# Design review: a minibinder for an Aureimonas HTH protein

The target is the HTH cro/C1-type domain-containing protein from Aureimonas.

Target sequence: MIGVAMSAFGKRLRDLRKRAGLGQAEVALRLGVSTAHLYALECDRSPATVATLQGLVAVIPMTPTERAELTDAWSTENRRFRVDIEDAASRRVVARLVVGLGDLTDDDLTAISDVLDRRAA

Starting binder: NEEEIFKFNPEEIEDFIKNLGESKYEDIELQVKKYPDKEIAEKIANQVFKTFEESIDEIIQANPEDQELIKELYEKKIKELKKKVEKRIKKQ

Folding the sequences together gives this model.
């Protein structure tokens, strides 16, 4: 504890798992990782890949608000990441977003976030 | 890649094992309170103890030069953990 700072992501992950009544073994099994690896994610000793983040969202029950907050915390610490996008329509949308990021206003970002939040609900 | 996750210096090893043990107690407490039957609670605790031992093996694999230190820290912590869990289960 003294030599390791807990991130907002790790703490949120642990709290969500505990609130759902899920043990470390249950979550680790569904993710395909060891219990030590899950603990390392919860205490910020191992960064979560996009695949790991997606897996966590799939296996731990959470509200859309909790999902957004966990994802936002993750994004604070992960400025560069790789995603595999199999669906061509999805890939086109993401590519356009990436190219146009510098042109988006705050209102545009809010509108995009609102769409994503509505679909998560 | 797993070896990088758990590659630590001795001071980090001590802190990680200590805090991992506290995490195992928390996990036991979370699960045991769901089951009033003491026999079921003890079985759950033993399953978590096994996961702690498995985690120690992973840390040893990543830090073979510190194997004796890791084992010593584990033995101390697992003894503390077992006493704490025994007391907790007797109270429910």
């Amino acid at each position: 504890m003294i030599g390791v700072a807990m991130s907002a992501f790790g703490k949120r992950l642990r709290d969500l798992r505990k609130r759902a009544g899920l043990g470390q073994a249950e979550v680790a099994l569904r993710l395909g990782v060891s219990t030590a690896h899950l603990y390392a994610l919860e205490c910020d000793r191992s960064p979560a890949t996009v695949a790991t983040l997606q897996g966590l969202v799939a296996v731990i029950p959470m509200t859309p608000t909790e999902r957004a907050e966990l994802t936002d915390a993750w994004s604070t610490e992960n400025r560069r990441f790789r995603v595999d996008i199999e669906d061509a329509a999805s890939r086109r949308v993401v590519a356009r977003l990436v190219v146009g990021l510098g042109d988006l206003t705050d209102d545009d970002l809010t509108a995009i976030s609102d769409v994503l939040d509505r679909r998560a609900a | 890649n797993e070896e990088e996750i758990f590659k630590f210096n001795p001071e980090e090893i001590e802190d990680f094992i200590k805090n991992l043990g506290e995490s195992k107690y928390e996990d036991i407490e979370l699960q045991v309170k769901k089951y009033p039957d003491k026999e079921i609670a003890e079985k759950i605790a033993n399953q978590v103890f096994k996961t702690f031992e498995e985690s120690i093996d992973e840390i040893i694999q990543a830090n073979p030069e510190d194997q004796e230190l890791i084992k010593e820290l584990y033995e101390k912590k697992i003894k503390e953990l077992k006493k704490k869990v025994e007391k907790r289960i007797k109270k429910q």

All structures and outcomes described here are model predictions, and none has been checked by experiment.

## Step 1: L20F/Q31Y/K43L

L20F/Q31Y/K43L is predicted to boost binding over the starting design. In the binder's second helix, Leu20 rests against target Tyr39, whereas Phe20 also reaches target Thr35 and Ala36. Tyr31, on the same helix, settles against target Gly23, which the glutamine only grazes. Position 43, in the third helix, stays off the interface.

Broader coverage by the two rings is a plausible cause, though the replacements cannot be judged separately. All three are kept, and this design becomes the parent, the best so far and the basis for the next step.

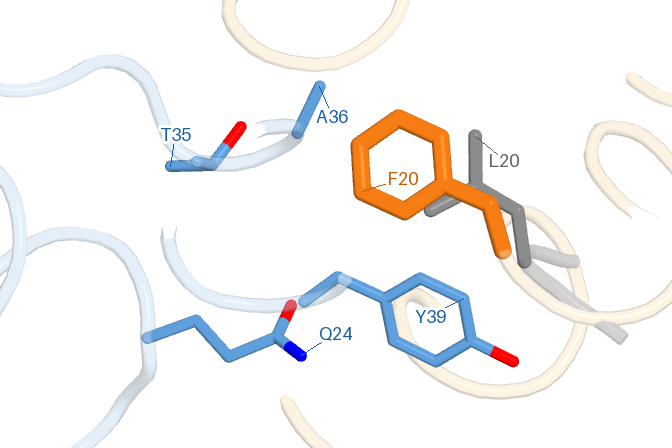
L20F beside target Gln24, Thr35, Ala36 and Tyr39, with the old side chain in gray, the new one in orange and target residues in blue. These views use one predicted model apiece and draw its polar contacts as dashes; some don't hold up in repeat predictions, and the text doesn't count them.

## Step 2: S23W/K24T/Y31H

With S23W/K24T/Y31H, computed binding goes down. Binder Trp23 spreads across target Arg14, Gln24, Tyr39, Glu42 and Cys43, but gives up the serine's hydrogen bond to Gln24. Thr24 loses the lysine's bond to target Thr35, and His31 leaves target Gly23 to brush Glu26. The extra bulk apparently fails to repay these losses, and the parent stays.

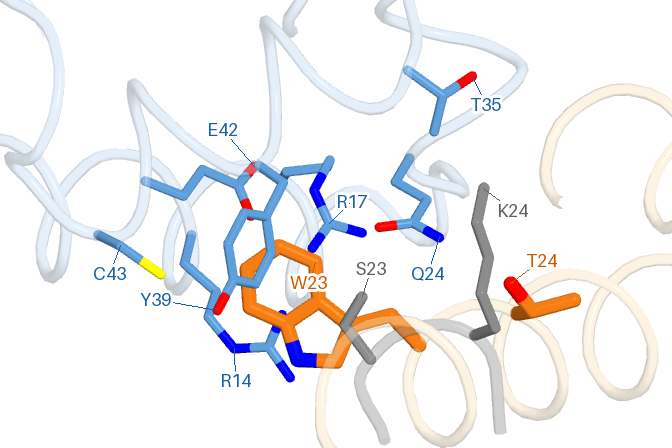
S23W and K24T among target Arg14, Gln24, Thr35, Tyr39, Glu42 and Cys43.

## Step 3: I5N/F6Y/E22H

I5N/F6Y/E22H ranks far lower than the parent and is dropped. In the parent's first helix, Ile5 and Phe6 lie against target His37, with Phe6 also covering target Ala36. Binder Glu22 has no lasting partner. The variant cannot be placed reliably on the target, so it is only a guess that added polarity spoils this hydrophobic contact.

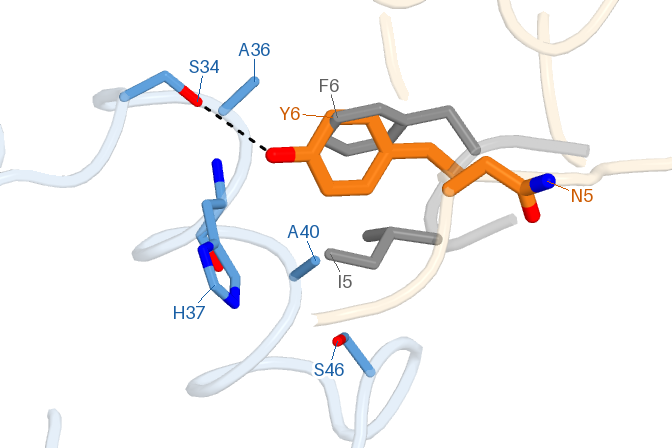
F6Y and I5N near target Ser34, Ala36, His37 and Ala40.

## Step 4: F8L/F16D/E58V

The F8L/F16D/E58V variant is expected to be a much weaker binder. In the parent, the loop residue Phe8 leans on target Arg45, Phe16 covers target Tyr39, Ala40 and Arg45, and Glu58 hydrogen-bonds to target Ser34. No dependable complex emerges for the variant. A short, charged aspartate seems a poor substitute for a ring, and valine cannot make the glutamate's bond, but the blame cannot be divided. The parent stands.

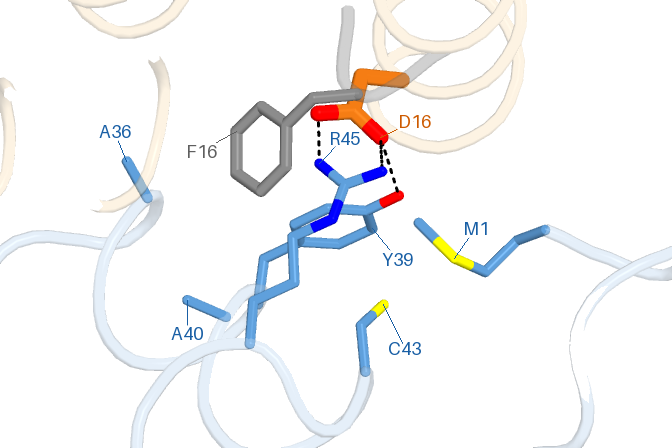
F16D with target Ala36, Tyr39, Ala40, Cys43 and Arg45.

## Step 5: L30A/S55T/E58I

L30A/S55T/E58I is predicted to diminish binding sharply and is discarded. The parent's Leu30 sits on the target loop at Gly21 and Leu22. From its third helix, Ser55 hydrogen-bonds to target Thr35 and the Ala36 backbone, and Glu58 to target Ser34. The variant's placement is uncertain; shrinking the leucine and putting branched side chains at two hydrogen-bonding sites could each contribute.

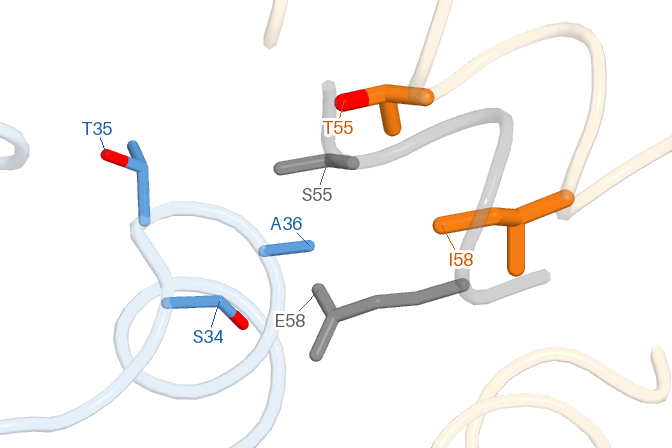
S55T and E58I opposite target Ser34, Thr35 and Ala36.

## Step 6: F6M

F6M leaves computed binding about level. Methionine keeps the contact with target Ala36 but not His37, which instead hydrogen-bonds to binder Glu2. Binder Lys7 gains a backbone bond to target Arg45, while Ser55 lets go of target Ala36. The ring at position 6 looks dispensable, but with no gain the parent keeps it.

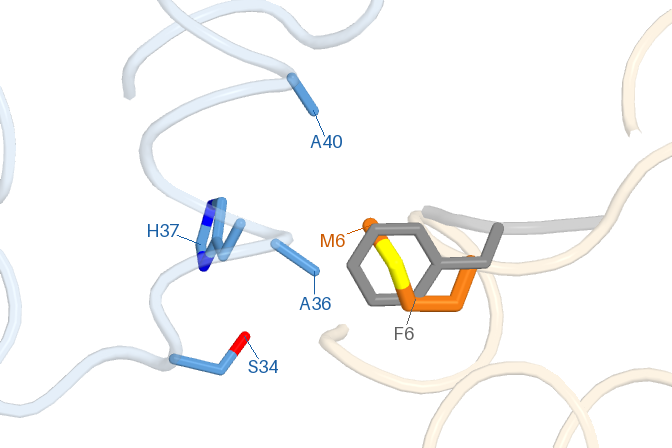
F6M next to target Ser34, Ala36, His37 and Ala40.

## Step 7: F6A/F20Y/E26M

Computed binding goes down steeply with F6A/F20Y/E26M. These replacements remove the ring facing target Ala36 and His37, add a hydroxyl to the ring covering target Thr35, Ala36 and Tyr39, and take away the charge that pairs with target Lys18. Without a trustworthy model of the complex, the cause remains open. None is carried forward.

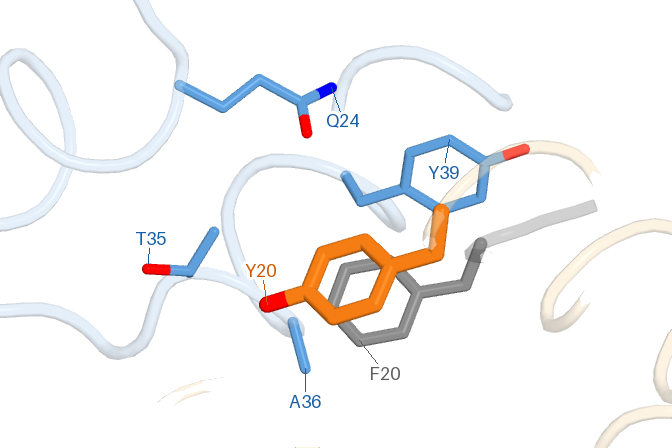
F20Y alongside target Gln24, Thr35, Ala36 and Tyr39.

## Step 8: K24L

The K24L design is predicted to bind much more tightly and becomes the parent. Binder Lys24, in the second helix, hydrogen-bonds to target Thr35, while the leucine only skims Thr35 and target Gln24. Its own contacts therefore do not explain the gain.

Nearby, binder Ser23 and Asp27 add hydrogen bonds to target Gln24, although binder Lys34 and Ser55 lose bonds elsewhere. Leucine favors helices and carries no charge to desolvate, so it may let this part of the helix seat better against the target.

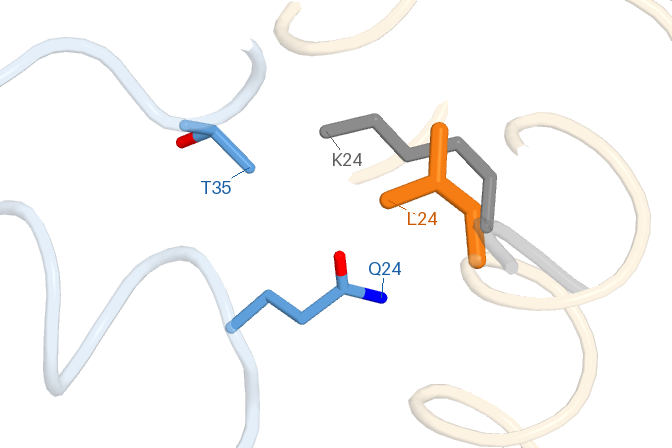
K24L with target Gln24 and Thr35.

## Step 9: F6Y/Y31F/E58K

F6Y/Y31F/E58K ranks lower than the new parent. Binder Tyr31 lies against target Gly23 and hydrogen-bonds to its backbone and to target Glu26; phenylalanine, lacking the hydroxyl, holds none of these contacts. Lys58 loses the glutamate's bond to target Ser34, while Tyr6 picks up a bond to that serine and leaves target His37. The lost polar contacts may outweigh the new one, and the variant is set aside.

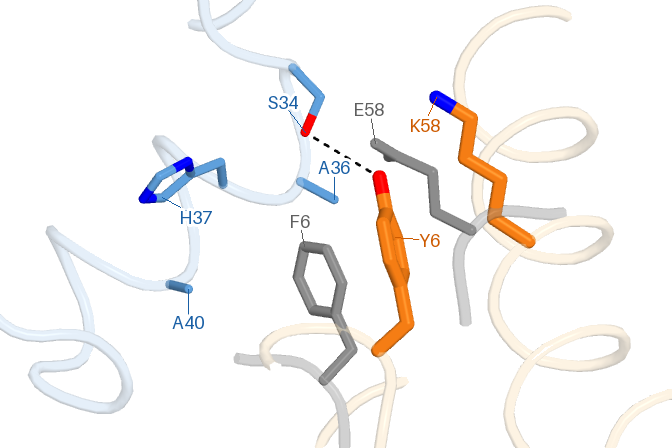
F6Y and E58K around target Ser34, Ala36, His37 and Ala40.

## Step 10: F16M/D27T/E58N

With F16M/D27T/E58N, the design is predicted to bind far more weakly, so the parent remains. The parent's Asp27 forms a salt bridge with target Arg17, nestles against target Gly23 and Gln24, and hydrogen-bonds to that glutamine's backbone and side chain. Neutral threonine cannot supply the salt bridge. However, the binder residues facing target Tyr39 and Ser34 change too, and the variant has no reliable docked structure to show which loss matters.

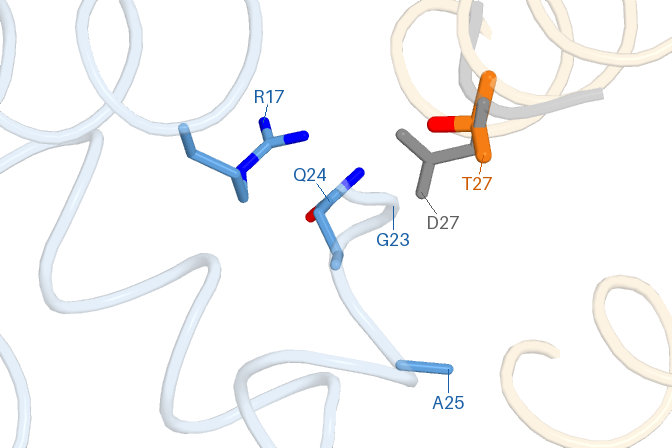
D27T, with the variant overlaid on the parent's pose, near target Arg17, Gly23, Gln24 and Ala25.

## Step 11: D15E

D15E ranks about level with the parent and is not adopted. Binder Asp15, in the second helix, has no persistent partner, and the longer glutamate merely grazes target Gly3. Keeping the same charge at the edge of the interface seems to matter little.

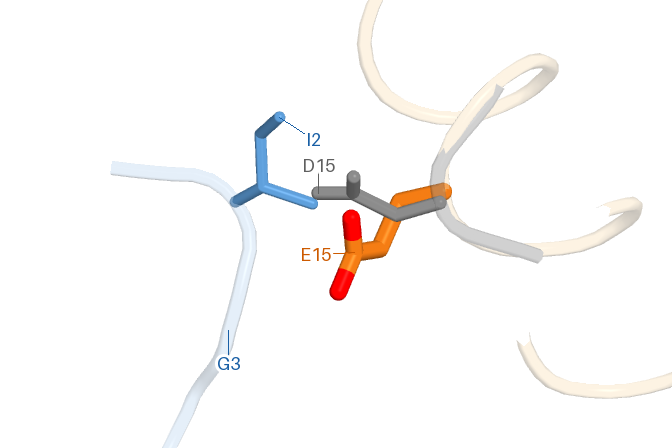
D15E near target Ile2 and Gly3.

## Step 12: F6N

Computed binding is essentially unchanged by F6N. Asparagine trades the ring's contacts with target Ala36 and His37 for a faint touch on Ala36. Together with F6M, this suggests that binder position 6 contributes little, however well placed it looks. The parent retains Phe6.

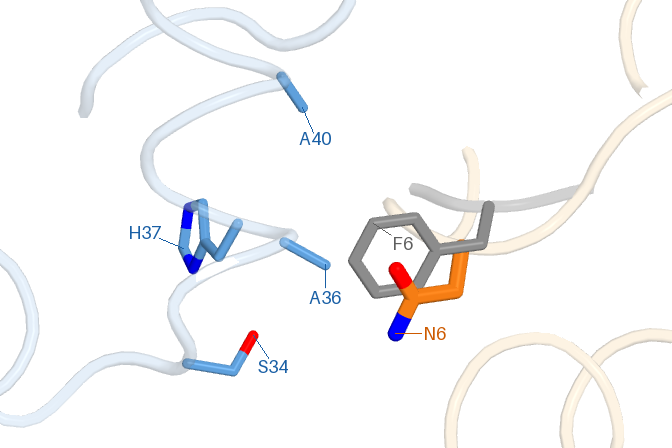
F6N beside target Ser34, Ala36, His37 and Ala40.

## Step 13: N19G/E22D/I78L

N19G/E22D/I78L is expected to be a stronger binder, and all three replacements pass into the parent. Binder Asn19 hardly reaches target Tyr39, whereas the backbones of Gly19 and Phe20 both hydrogen-bond to it. Earlier in the same helix, Glu12 gains contact with target Arg45 and Phe16 with target Cys43.

Removing a side chain may give the target's tyrosine room to approach the backbone. Binder positions 22 and 78, the latter in the fourth helix, stay clear of the target, but indirect contributions cannot be excluded.

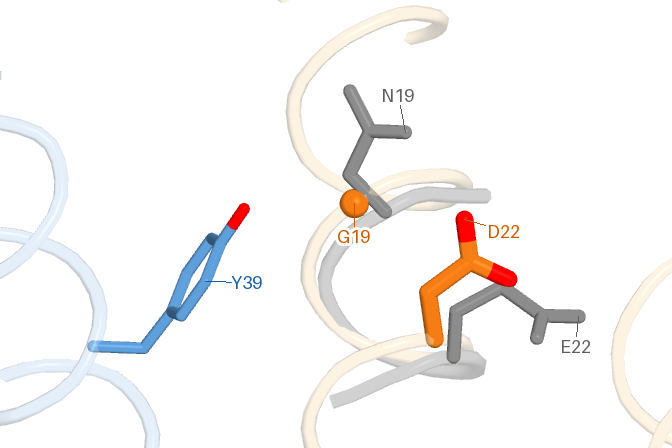
N19G and E22D with target Tyr39.

## Step 14: F20H

F20H is predicted to diminish binding greatly. Histidine still lies against target Thr35, Ala36 and Tyr39, and even adds a hydrogen bond to Thr35. Yet the backbone bonds from binder positions 19 and 20 to Tyr39 disappear, as does the one from Ser23 to target Gln24, and binder Phe16 shifts its contacts. The smaller, more polar ring probably seats the helix less well on this patch. Phe20 stays.

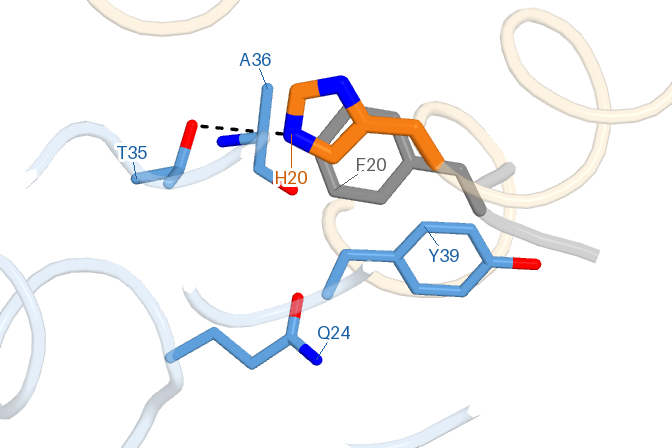
F20H facing target Gln24, Thr35, Ala36 and Tyr39.

## Step 15: E26L

The E26L variant is predicted to bind more weakly. Glu26, in the binder's second helix, forms a salt bridge with target Lys18, and leucine finds nothing in its place. With no other contact changing, the charge pair is the likely reason, and the glutamate is kept.

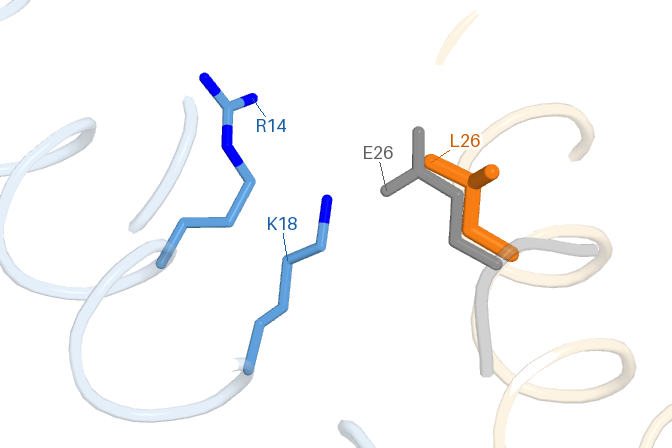
E26L opposite target Arg14 and Lys18.

## Step 16: D15E/K18N/D66Y

D15E/K18N/D66Y makes no appreciable difference to computed binding. Binder positions 15 and 18 in the second helix and 66 in a loop do not engage the target before or after. Binder Phe16 loses contact with target Cys43 at no evident cost. The parent is unchanged.

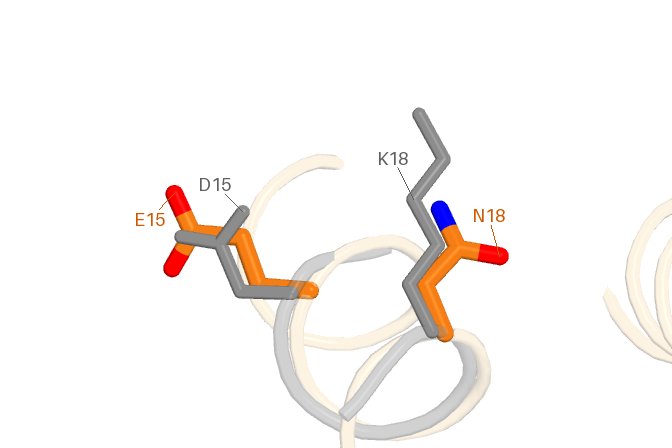
D15E and K18N, with no target residue near enough to draw.

## Step 17: F6Y/F20K/E26D

F6Y/F20K/E26D ranks far lower and is dropped. Binder Asp26 preserves the salt bridge to target Lys18, and Tyr6 hydrogen-bonds to the target backbone at Ala36 and His37. Lys20 bonds to target Gln24 and Thr35 and still touches Tyr39, but loses the ring's coverage of Thr35 and Ala36 and the backbone bond to Tyr39. Given F20H, position 20 is the leading suspect: new hydrogen bonds seem a poor exchange for nonpolar contact here.

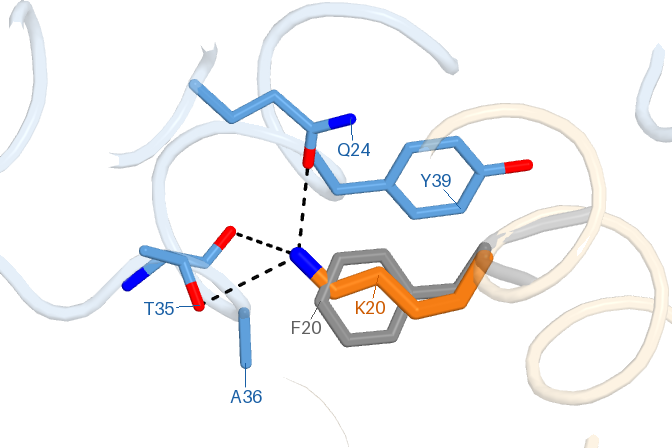
F20K among target Gln24, Thr35, Ala36 and Tyr39.

## Step 18: D15E

On the current parent, D15E again leaves computed binding about the same. Neither acid holds a contact with the target, consistent with a peripheral position, and the binder keeps Asp15.

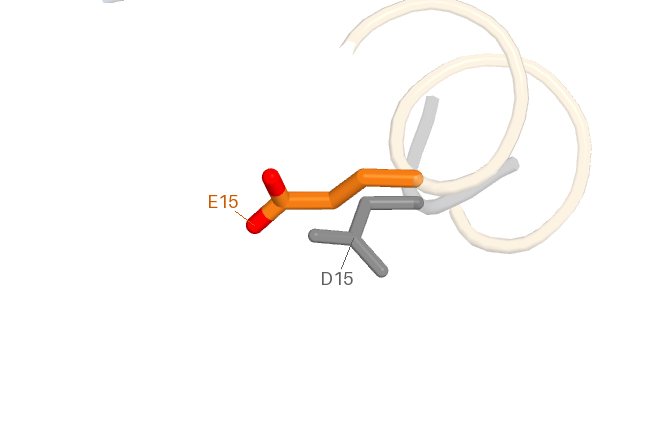
D15E, with no target residue within drawing distance.

## Step 19: F6L/E12H/F20W

F6L/E12H/F20W is expected to be a weaker binder and is not kept. Binder Trp20 retains the phenylalanine's contacts and adds a hydrogen bond to target Gln24. His12 still rests on target Arg45 but loses the glutamate's salt bridge. Leu6 holds only target Ala36, while binder Glu2 gains contacts with target Ser34 and His37. The missing charge pair or the larger ring could account for the decline, but neither is tested alone.

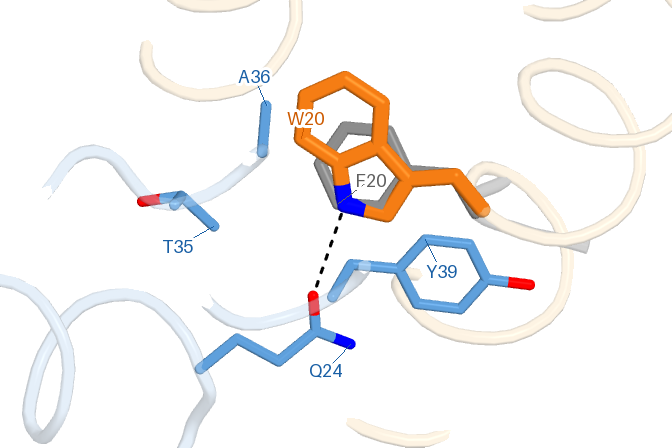
F20W against target Gln24, Thr35, Ala36 and Tyr39.

## The final design

The best design carries N19G/L20F/E22D/K24L/Q31Y/K43L/I78L. It is predicted to bind far more tightly than the start, and its interface is modelled with confidence.

Final sequence: NEEEIFKFNPEEIEDFIKGFGDSLYEDIELYVKKYPDKEIAELIANQVFKTFEESIDEIIQANPEDQELIKELYEKKLKELKKKVEKRIKKQ

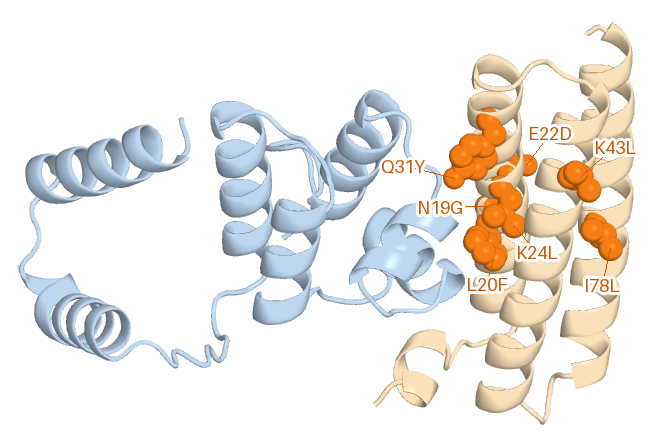
The whole final complex, with the target in pale blue, the binder in pale orange and side chains that differ from the start as orange spheres.

## What this target wants

The predictions favor an interface carried by the binder's second helix. At its center, phenylalanine at position 20 covers target Thr35, Ala36 and Tyr39, with Phe16 alongside on target Tyr39, Ala40 and Cys43. Gly19 appears to give that tyrosine access to the binder backbone. At position 24, leucine is strongly preferred to lysine despite making little direct contact.

Around this core, the models favor acids facing the target's basic residues: binder Glu12 with Arg45, Glu26 with Lys18 and Asp27 with Arg17, though only Glu26 is tested alone. Binder Ser23 and Asp27 supply hydrogen bonds to target Gln24. Binder Leu30, Tyr31 and Lys34 meet the target's Gly21 to Gly23 loop with nonpolar surface and bonds to its backbone, and Glu58 bonds to target Ser34.

The clearest thing to avoid is a polar side chain at position 20, even one that adds hydrogen bonds. The predictions also argue against removing the charge at 26 and, from combined replacements only, against disturbing 16, 27, 31 or 58. Position 6 tolerates methionine or asparagine, and position 15 glutamate, with no predicted gain.